# Reading a nanobody interface with a Clan AA aspartic protease

The starting design is a 113-residue nanobody lying against a loop and neighbouring strands of its target, a Clan AA aspartic protease from the TACK group. Every structure and binding outcome here comes from computation, with no experimental measurement behind it.

Target sequence: MGVRVRIRVVLKNGKSLGTVALVNTGFEAPVAQLLLPVKAAEQLGLWPNLPDEAVVEIYDTAGGPTRVYKIPSGAGVSILTEEGESRRVLSDIVISHIEVEALISDKLAEELVLTIEKPGEGLWRFRGEEKERRSEKPEYWM

Starting binder sequence: QVQLVESGGGLVQPGRSLRLSCAASGYIVELRTMAWYRQAPGKQRELVASISGTWPDEYADSVKGRFTISRDNGKNTVYLQMNSLKPEDTAVYYCNVLDSNYWGQGTQVTVSS

Folding the sequences together gives this model.
């Protein structure tokens, strides 16, 4: 359950990717972070050849601790809507072997100015705007 | 209904300055990637500058150091300060949300003796 939005991920070198991401309540990274499945990172050229600034971190998951690969300030993330591109948020990129969809951290959602109105109905909006928007269908990277 | 109104164009001599304004209604410019485009006669519309959240402002190489994009969130308005204008800057200038297909009439800038 959750709200999914269509995002654009833009690297500093100009490569970009569009995908659907889950706004994951409880993804409590201290900064704006986008978690990408390995397959999505491959399309951006971030895997298996990681940038030099990438670091290994241990994240706690339901299956126990797991290694992830974090690229600090790795990309700009914005929401794609029918009216065009939202504000673009500079975000850390986290590459995960175990996730199959992109995940938006709580801090990234705050900086994208997302408000979840009715999570059970998949309704969200930009804070301060009246238009309600529906969750996208999931996109899996397998 | 979304509306973007460009203003501030005119006829100026080379080396002078103009400030273009883009007033928006129907959405909040702070929540968008906002951009200025221009289209000279016989040419394709080109991106001139963009301003977006925590991402760095971006400029076309031809205007770097001369043009500055900015916004006033309280007025829901985006600006383009154009200094050291050249005849090559002559074009209709458009404001828009990046990747939007909706276009206003724009504002004409003519740089000529």
């Amino acid at each position: 359950m959750g709200v999914r939005v269509r995002i654009r991920v833009v690297l500093k070198n100009g490569k970009s990717l569009g995908t659907v991401a889950l706004v994951n309540t409880g993804f409590e990274a201290p900064v704006a972070q986008l978690l990408l499945p390995v397959k999505a990172a491959e399309q951006l050229g971030l895997w298996p050849n990681l940038p030099d600034e990438a670091v290994v971190e241990i994240y706690d998951t339901a299956g126990g601790p797991t290694r992830v690969y974090k690229i600090p300030s790795g990309a700009g993330v914005s929401i794609l809507t029918e009216e065009g591109e939202s504000r673009r948020v500079l975000s850390d990129i986290v590459i995960s072997h175990i996730e199959v969809e992109a995940l938006i951290s709580d801090k990234l959602a705050e900086e994208l100015v997302l408000t979840i109105e009715k999570p059970g109905e998949g309704l969200w909006r930009f804070r301060g705007e009246e238009k309600e928007r529906r969750s996208e269908k999931p996109e899996y990277w397998m | 209904q979304v509306q973007l109104v460009e203003s501030g164009g005119g006829l100026v001599q080379p080396g002078r300055s103009l400030r273009l304004s883009c007033a928006a209604s129907g959405y909040i410019v702070e929540l968008r990637t906002m951009a200025w485009y221009r289209q000279a006669p016989g040419k394709q519309r080109e991106l001139v500058a963009s301003i977006s959240g925590t991402w760095p402002d971006e400029y076309a190489d031809s205007v770097k150091g001369r043009f500055t994009i900015s916004r006033d969130n309280g007025k829901n308005t985006v600006y383009l300060q154009m200094n050291s204008l050249k005849p090559e800057d002559t074009a209709v200038y458009y404001c828009n949300v990046l990747d939007s297909n909706y276009w206003g009439q724009g504002t004409q800038v003519t740089v000529s003796s």

Numbering runs sequentially along each chain, without an antibody scheme. All three binding loops form backbone hydrogen bonds with the target segment from E85 to R88. In CDR1, binder L31 pairs with target R87, and binder T33 with target E85 and S86. In CDR2, T54 and W55 pair with target R88, and in CDR3, L98 pairs with target E85. Around this seam, binder R32 forms a salt bridge with target E129, and binder D99 forms another with target R8.

Each mutant is built on and compared with the current lead, the best design so far. All substitutions are in the binder.

## 1. R32W

The predicted verdict on R32W is improved binding. The original CDR1 arginine rests on target F126 and pairs with E129, but also lies near the target's positive R133. Tryptophan keeps F126, hydrogen bonds to E129, and spreads across target T81, E83, G84, E85 and S86. Broader packing and relief of charge repulsion probably outweigh the lost salt bridge. This mutant becomes the current lead.

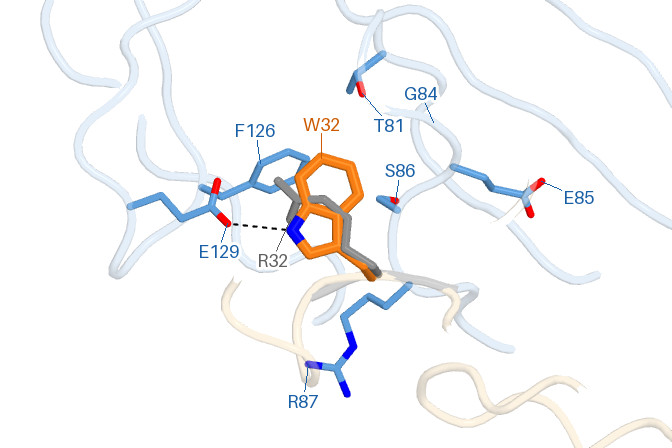
R32W, with the old side chain in gray, the new one in orange, and target residues including T81, E85, F126 and E129 in blue. Only one of the repeated predictions is pictured each time, with dashes for its possible hydrogen bonds; a bond that most other predictions lack is treated as absent in the text.

## 2. G26H

With G26H, the binder is expected to hold the target about as firmly. This CDR1 glycine only grazes target E129, and histidine finds no lasting partner, so the added ring seems to contribute little. The current lead keeps glycine.

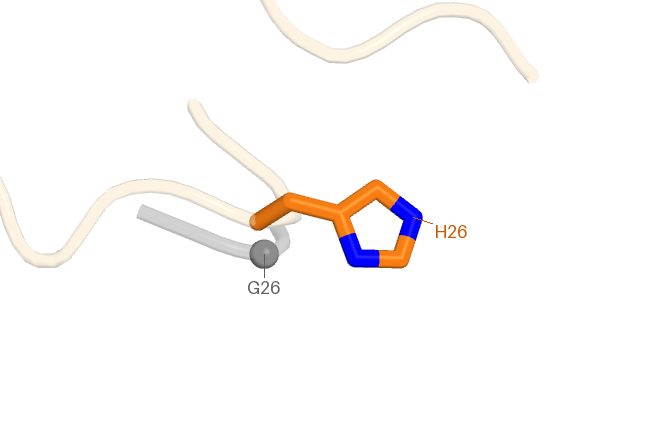
G26H, with no target residue near enough to be drawn.

## 3. W55E

Where W55E is made, predicted affinity falls sharply. The CDR2 tryptophan lies against target K12, A75, G76, R88 and L90, and its backbone bonds to R88. Glutamate retains only packing against R88. An acid might look attractive near lysine and arginine, but it apparently cannot replace the broad surface of an indole ring. W55 stays.

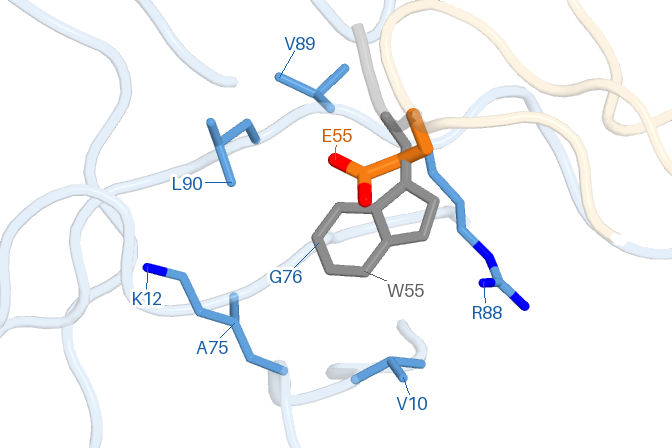
W55E among target V10, K12, A75, G76, R88 and L90.

## 4. T54D

Carrying T54D, the modelled complex appears about as stable as the current lead. Both residues at this CDR2 position pair with the backbone of target R88. Aspartate gives up threonine's hydrogen bond to the target L90 backbone and brings a negative charge near target E111. The preserved backbone pairing may explain why these drawbacks cost so little. Threonine is retained.

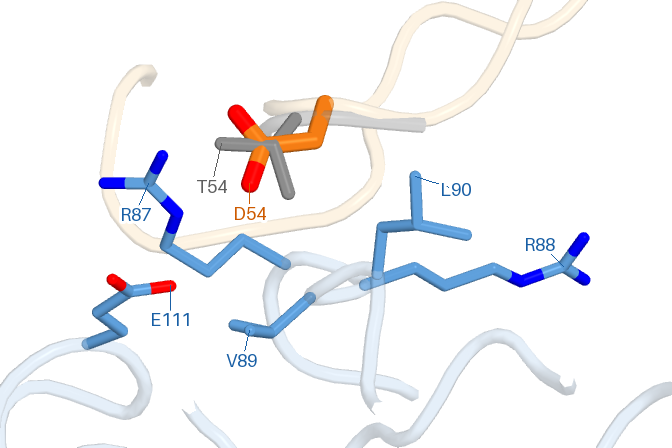
T54D beside target R87, R88, V89, L90 and E111.

## 5. G53A

G53A, applied to the current lead, yields a tighter predicted binder. Glycine in CDR2 only brushes target R87 and R88, whereas alanine settles against R87. The methyl group probably fills a small gap, and may also help by restricting the loop's flexibility. G53A is carried forward alongside R32W.

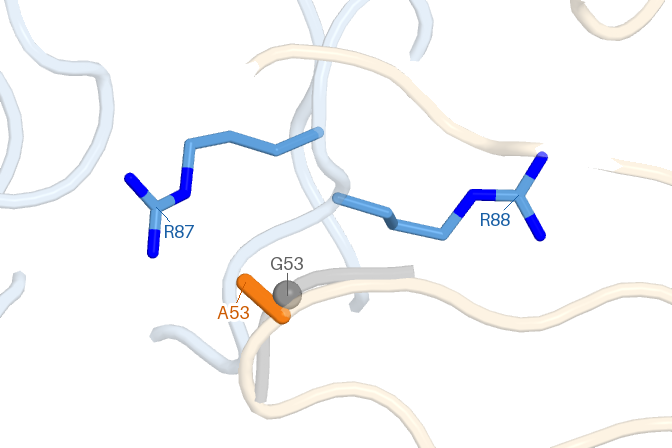
G53A next to target R87 and R88.

## 6. I28N/T54H

The computed reading of I28N/T54H is that it probably makes a much worse binder. In CDR1, I28 by now only skims target G128 and E129, and asparagine similarly skims E129. In CDR2, histidine leans on target R87 but loses threonine's bonds to target R88 and L90.

Its neighbours suffer too: binder S52, A53 and W55 lose packing against target R88, R87 and K12 respectively, although the backbone of binder E30 gains a bond to R87. A displaced CDR2 is a plausible cause, but neither substitution is tested alone. Both are dropped.

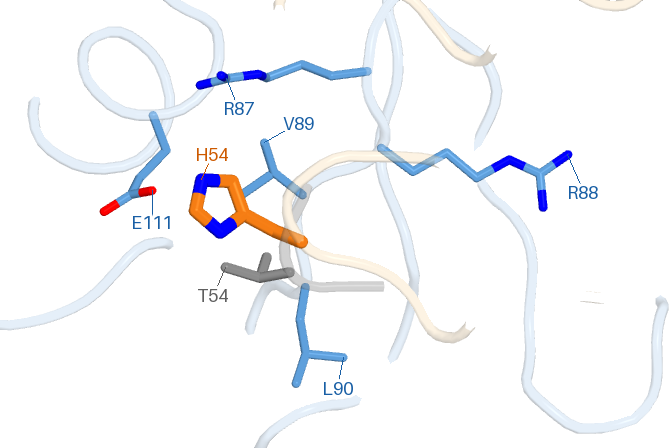
T54H with target R87, R88, V89, L90 and E111.

## 7. W32Q

For W32Q, the predicted verdict is greatly worsened binding. Tryptophan covers target T81, the run from E83 to S86, and F126. Glutamine makes only glancing contact with target E85, S86, R87 and E129. Since glutamine is also neutral, removing the original arginine's charge seems insufficient, and the ring's packing is the likelier source of tryptophan's advantage. W32 stays.

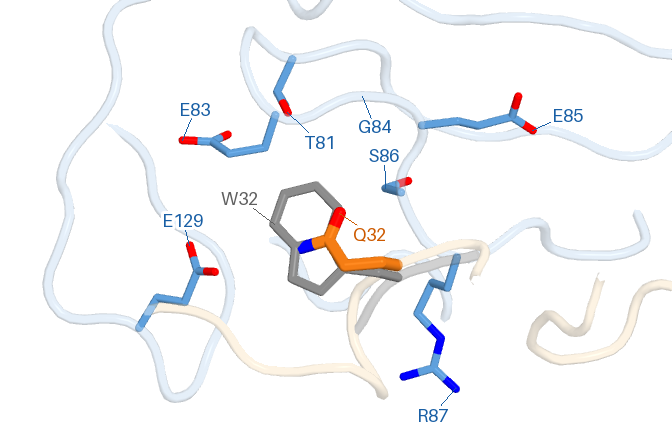
W32Q near target T81, E83 through R87, and E129.

## 8. Y27A

With Y27A, the binder is predicted to hold the target less firmly. This CDR1 tyrosine touches target E83 only lightly, and alanine has no persistent contact. Elsewhere, binder T33 loses its backbone pairing with target S86 and binder V97 comes off target G84, while binder Y102 picks up E83. Tyrosine may therefore help position its neighbours, despite its modest direct contact. It is retained.

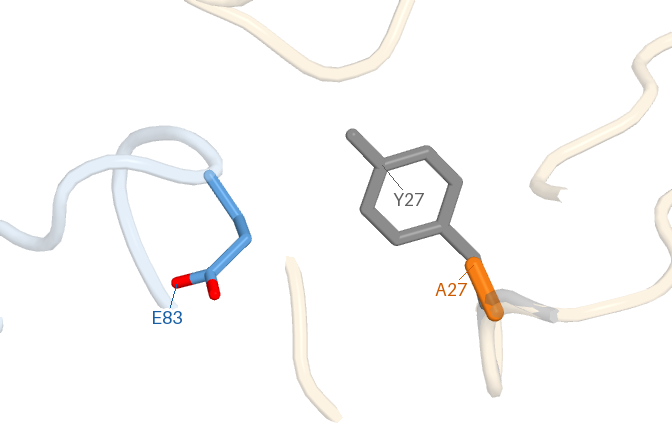
Y27A beside target E83.

## 9. T54R/L98D

Where T54R/L98D is introduced, computed affinity drops steeply. In the current lead, binder T54 bonds to target R88 and L90, while L98 in CDR3 pairs with and rests against target E85. The mutant cannot be placed reliably on the target, so there are no new contacts to explain the result. Aspartate beside E85 could be repelled, and arginine could crowd CDR2, but these remain guesses. Neither substitution is kept.

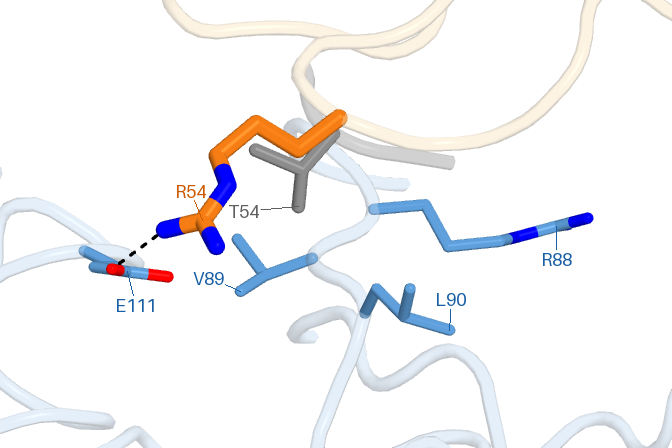
T54R with target R88, V89, L90 and E111.

## 10. E30F/D99N

Carrying E30F/D99N, the complex is predicted to be more stable than the current lead. In CDR1, glutamate scarcely reaches target R87, whereas phenylalanine lies against it and hydrogen bonds to it through the backbone. Binder L31 also gains packing against target F126.

In CDR3, aspartate pairs with target R8 but sits near the negative target E85. Asparagine surrenders the salt bridge and turns that repulsion into a hydrogen bond with E85. Either change could help, and the credit cannot be divided. Both join the current lead.

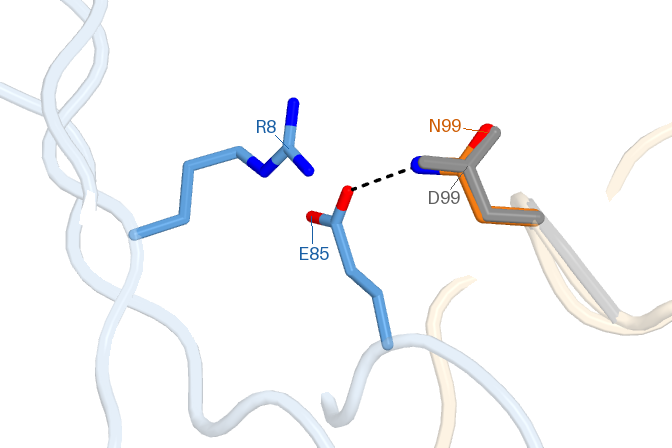
D99N with target R8 and E85.

## 11. T33V

T33V, applied to this binder, yields a far looser complex in the prediction. The CDR1 threonine pairs with the backbone of target E85 and S86, and its hydroxyl also bonds to the S86 backbone. Valine keeps the E85 pairing and meets target R87, but the bonds to S86 disappear. Binder A53 also loses the backbone bond to target R88 that it has in the current lead. Because the two side chains are similar in size and shape, the hydroxyl is probably what matters. T33 stays.

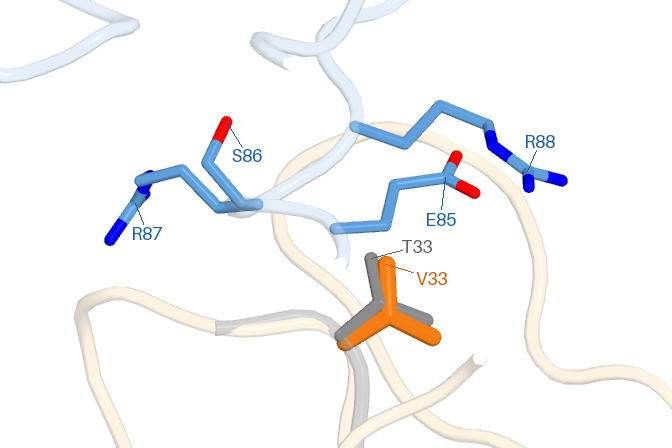
T33V along target E85, S86, R87 and R88.

## 12. L31R

On the computed evidence, L31R probably gives a much worse binder. Leucine in CDR1 nestles against target V113, F126 and E129. Arginine preserves the backbone pairing with target R87 and the F126 contact, but trades V113 and E129 for target G128 and a bond to the R127 backbone. This partly hydrophobic patch seems to suit a compact nonpolar side chain better than a long charged one. Leucine is retained.

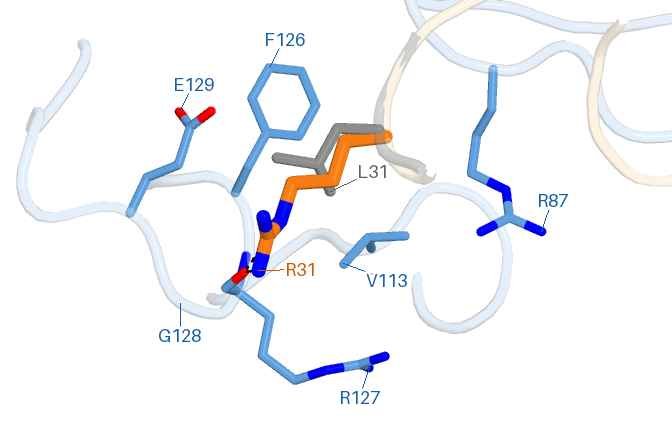
L31R among target R87, V113 and F126 through E129.

## 13. S52P

The verdict on S52P is that predicted binding holds steady. Serine in CDR2 touches target R88 and hydrogen bonds to its backbone. Proline keeps the packing and makes a backbone-to-backbone bond with R88, while binder A53 loses its own and binder W55 gains contact with target L11. These exchanges appear to balance, and the current lead keeps serine.

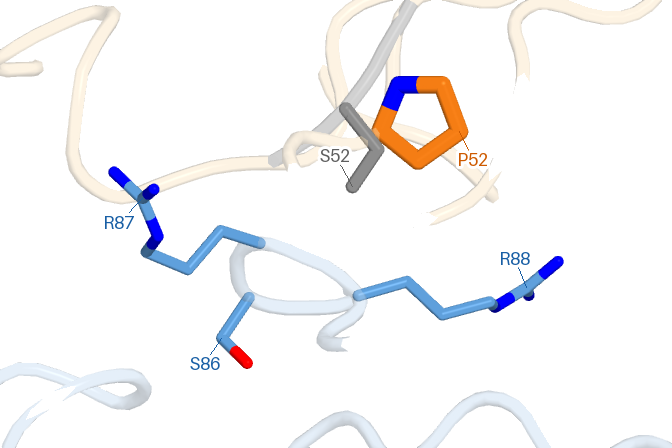
S52P beside target S86, R87 and R88.

## 14. S52A

With S52A, the modelled binder holds the target about as firmly as before. Alanine loses serine's hydrogen bond but still rests on target R88, and binder W55 again reaches target L11. Unlike the hydroxyl of binder T33, this one appears dispensable, even though both bond to the target backbone. The current lead is unchanged.

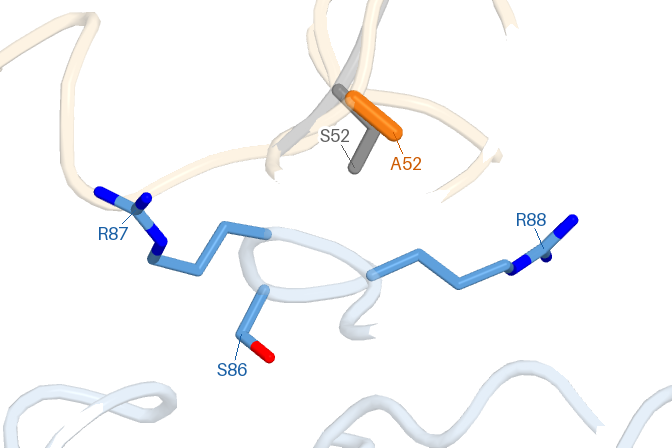
S52A with target S86, R87 and R88.

## 15. F30H

Where F30H is made, expected affinity is preserved. Histidine keeps the hydrogen bond from the CDR1 backbone to target R87 but lacks phenylalanine's packing against it. That packing thus seems to add little, although this does not establish which half of E30F/D99N produces its gain. F30 stays.

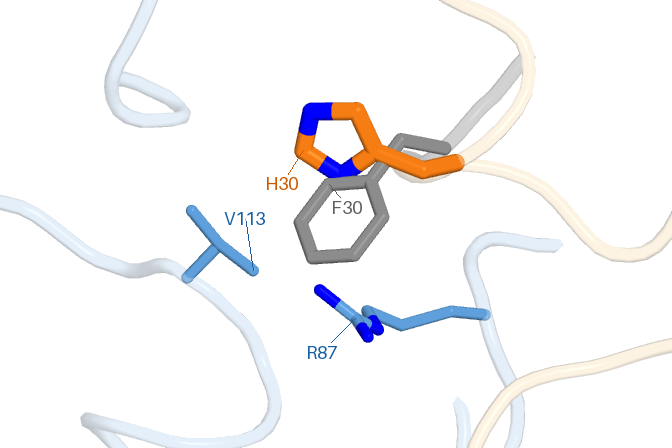
F30H near target R87 and V113.

## 16. T54P

Carrying T54P, the computed complex appears far less stable than the current lead. Proline loses the bonds to target R88 and L90 and only grazes R87 and R88. Binder A53 loses its R87 packing and R88 pairing, and binder L31 leaves target F126. New polar contacts, from binder W32, A53 and E58 to target E129, R87 and R88 respectively, do not compensate.

Proline has no backbone NH and restricts the loop's shape, either of which could break the pairing with R88. Aspartate keeps that pairing and is tolerated, which supports this reading. Threonine is retained.

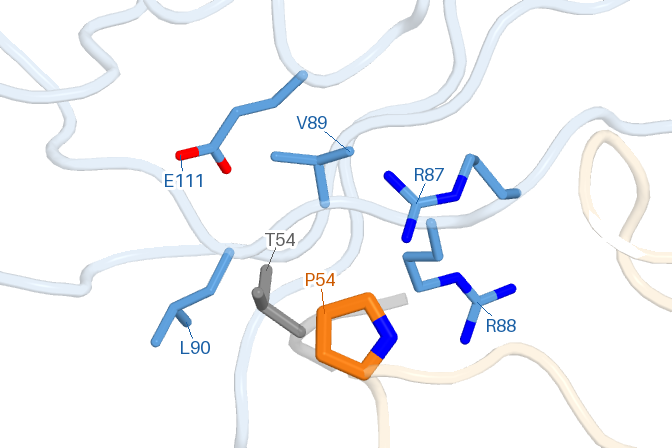
T54P beside target R87, R88, V89, L90 and E111.

## 17. S52M

S52M yields a binder predicted to be about equivalent to the current lead. Methionine lacks serine's hydrogen bond but still lies against target R88. Binder W55 gains target L11, and binder E58 forms a salt bridge with R88, without a clear net benefit. Position 52 seems to accept quite different shapes, all of which maintain contact with R88. The substitution is not carried forward.

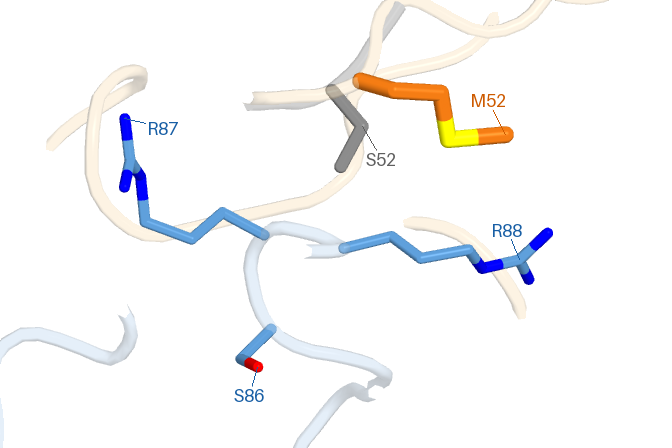
S52M next to target S86, R87 and R88.

## What this target wants from a binder

The best design overall is E30F/R32W/G53A/D99N, from mutant 10. It is predicted to bind far better than the starting design, and its interface is modelled with confidence.

Final binder sequence: QVQLVESGGGLVQPGRSLRLSCAASGYIVFLWTMAWYRQAPGKQRELVASISATWPDEYADSVKGRFTISRDNGKNTVYLQMNSLKPEDTAVYYCNVLNSNYWGQGTQVTVSS

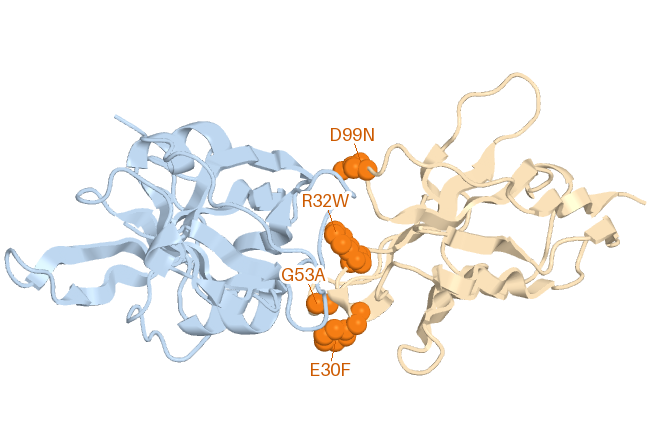
The whole final complex, with the target in pale blue, the binder in pale orange, and the side chains changed by E30F/R32W/G53A/D99N as orange spheres.

The predictions favor a binder that pairs backbone to backbone with target E85 through R88, using binder positions 31, 33, 53 to 55 and 98. Around that seam, they favor tryptophan at binder positions 32 and 55 for broad packing, nonpolar leucine at 31, threonine's hydroxyl at 33, and alanine over glycine at 53. Tyrosine at 27 appears worth keeping, and phenylalanine at 30 with neutral asparagine at 99 is favored as a pair.

There is room to vary binder position 52, and histidine at 26 or 30 and aspartate at 54 are tolerated. The predictions disfavor the combinations I28N/T54H and T54R/L98D. They also argue against replacing either interface tryptophan with a smaller polar residue, putting arginine at 31, removing the hydroxyl at 33, or breaking the backbone pairing at 54 with proline.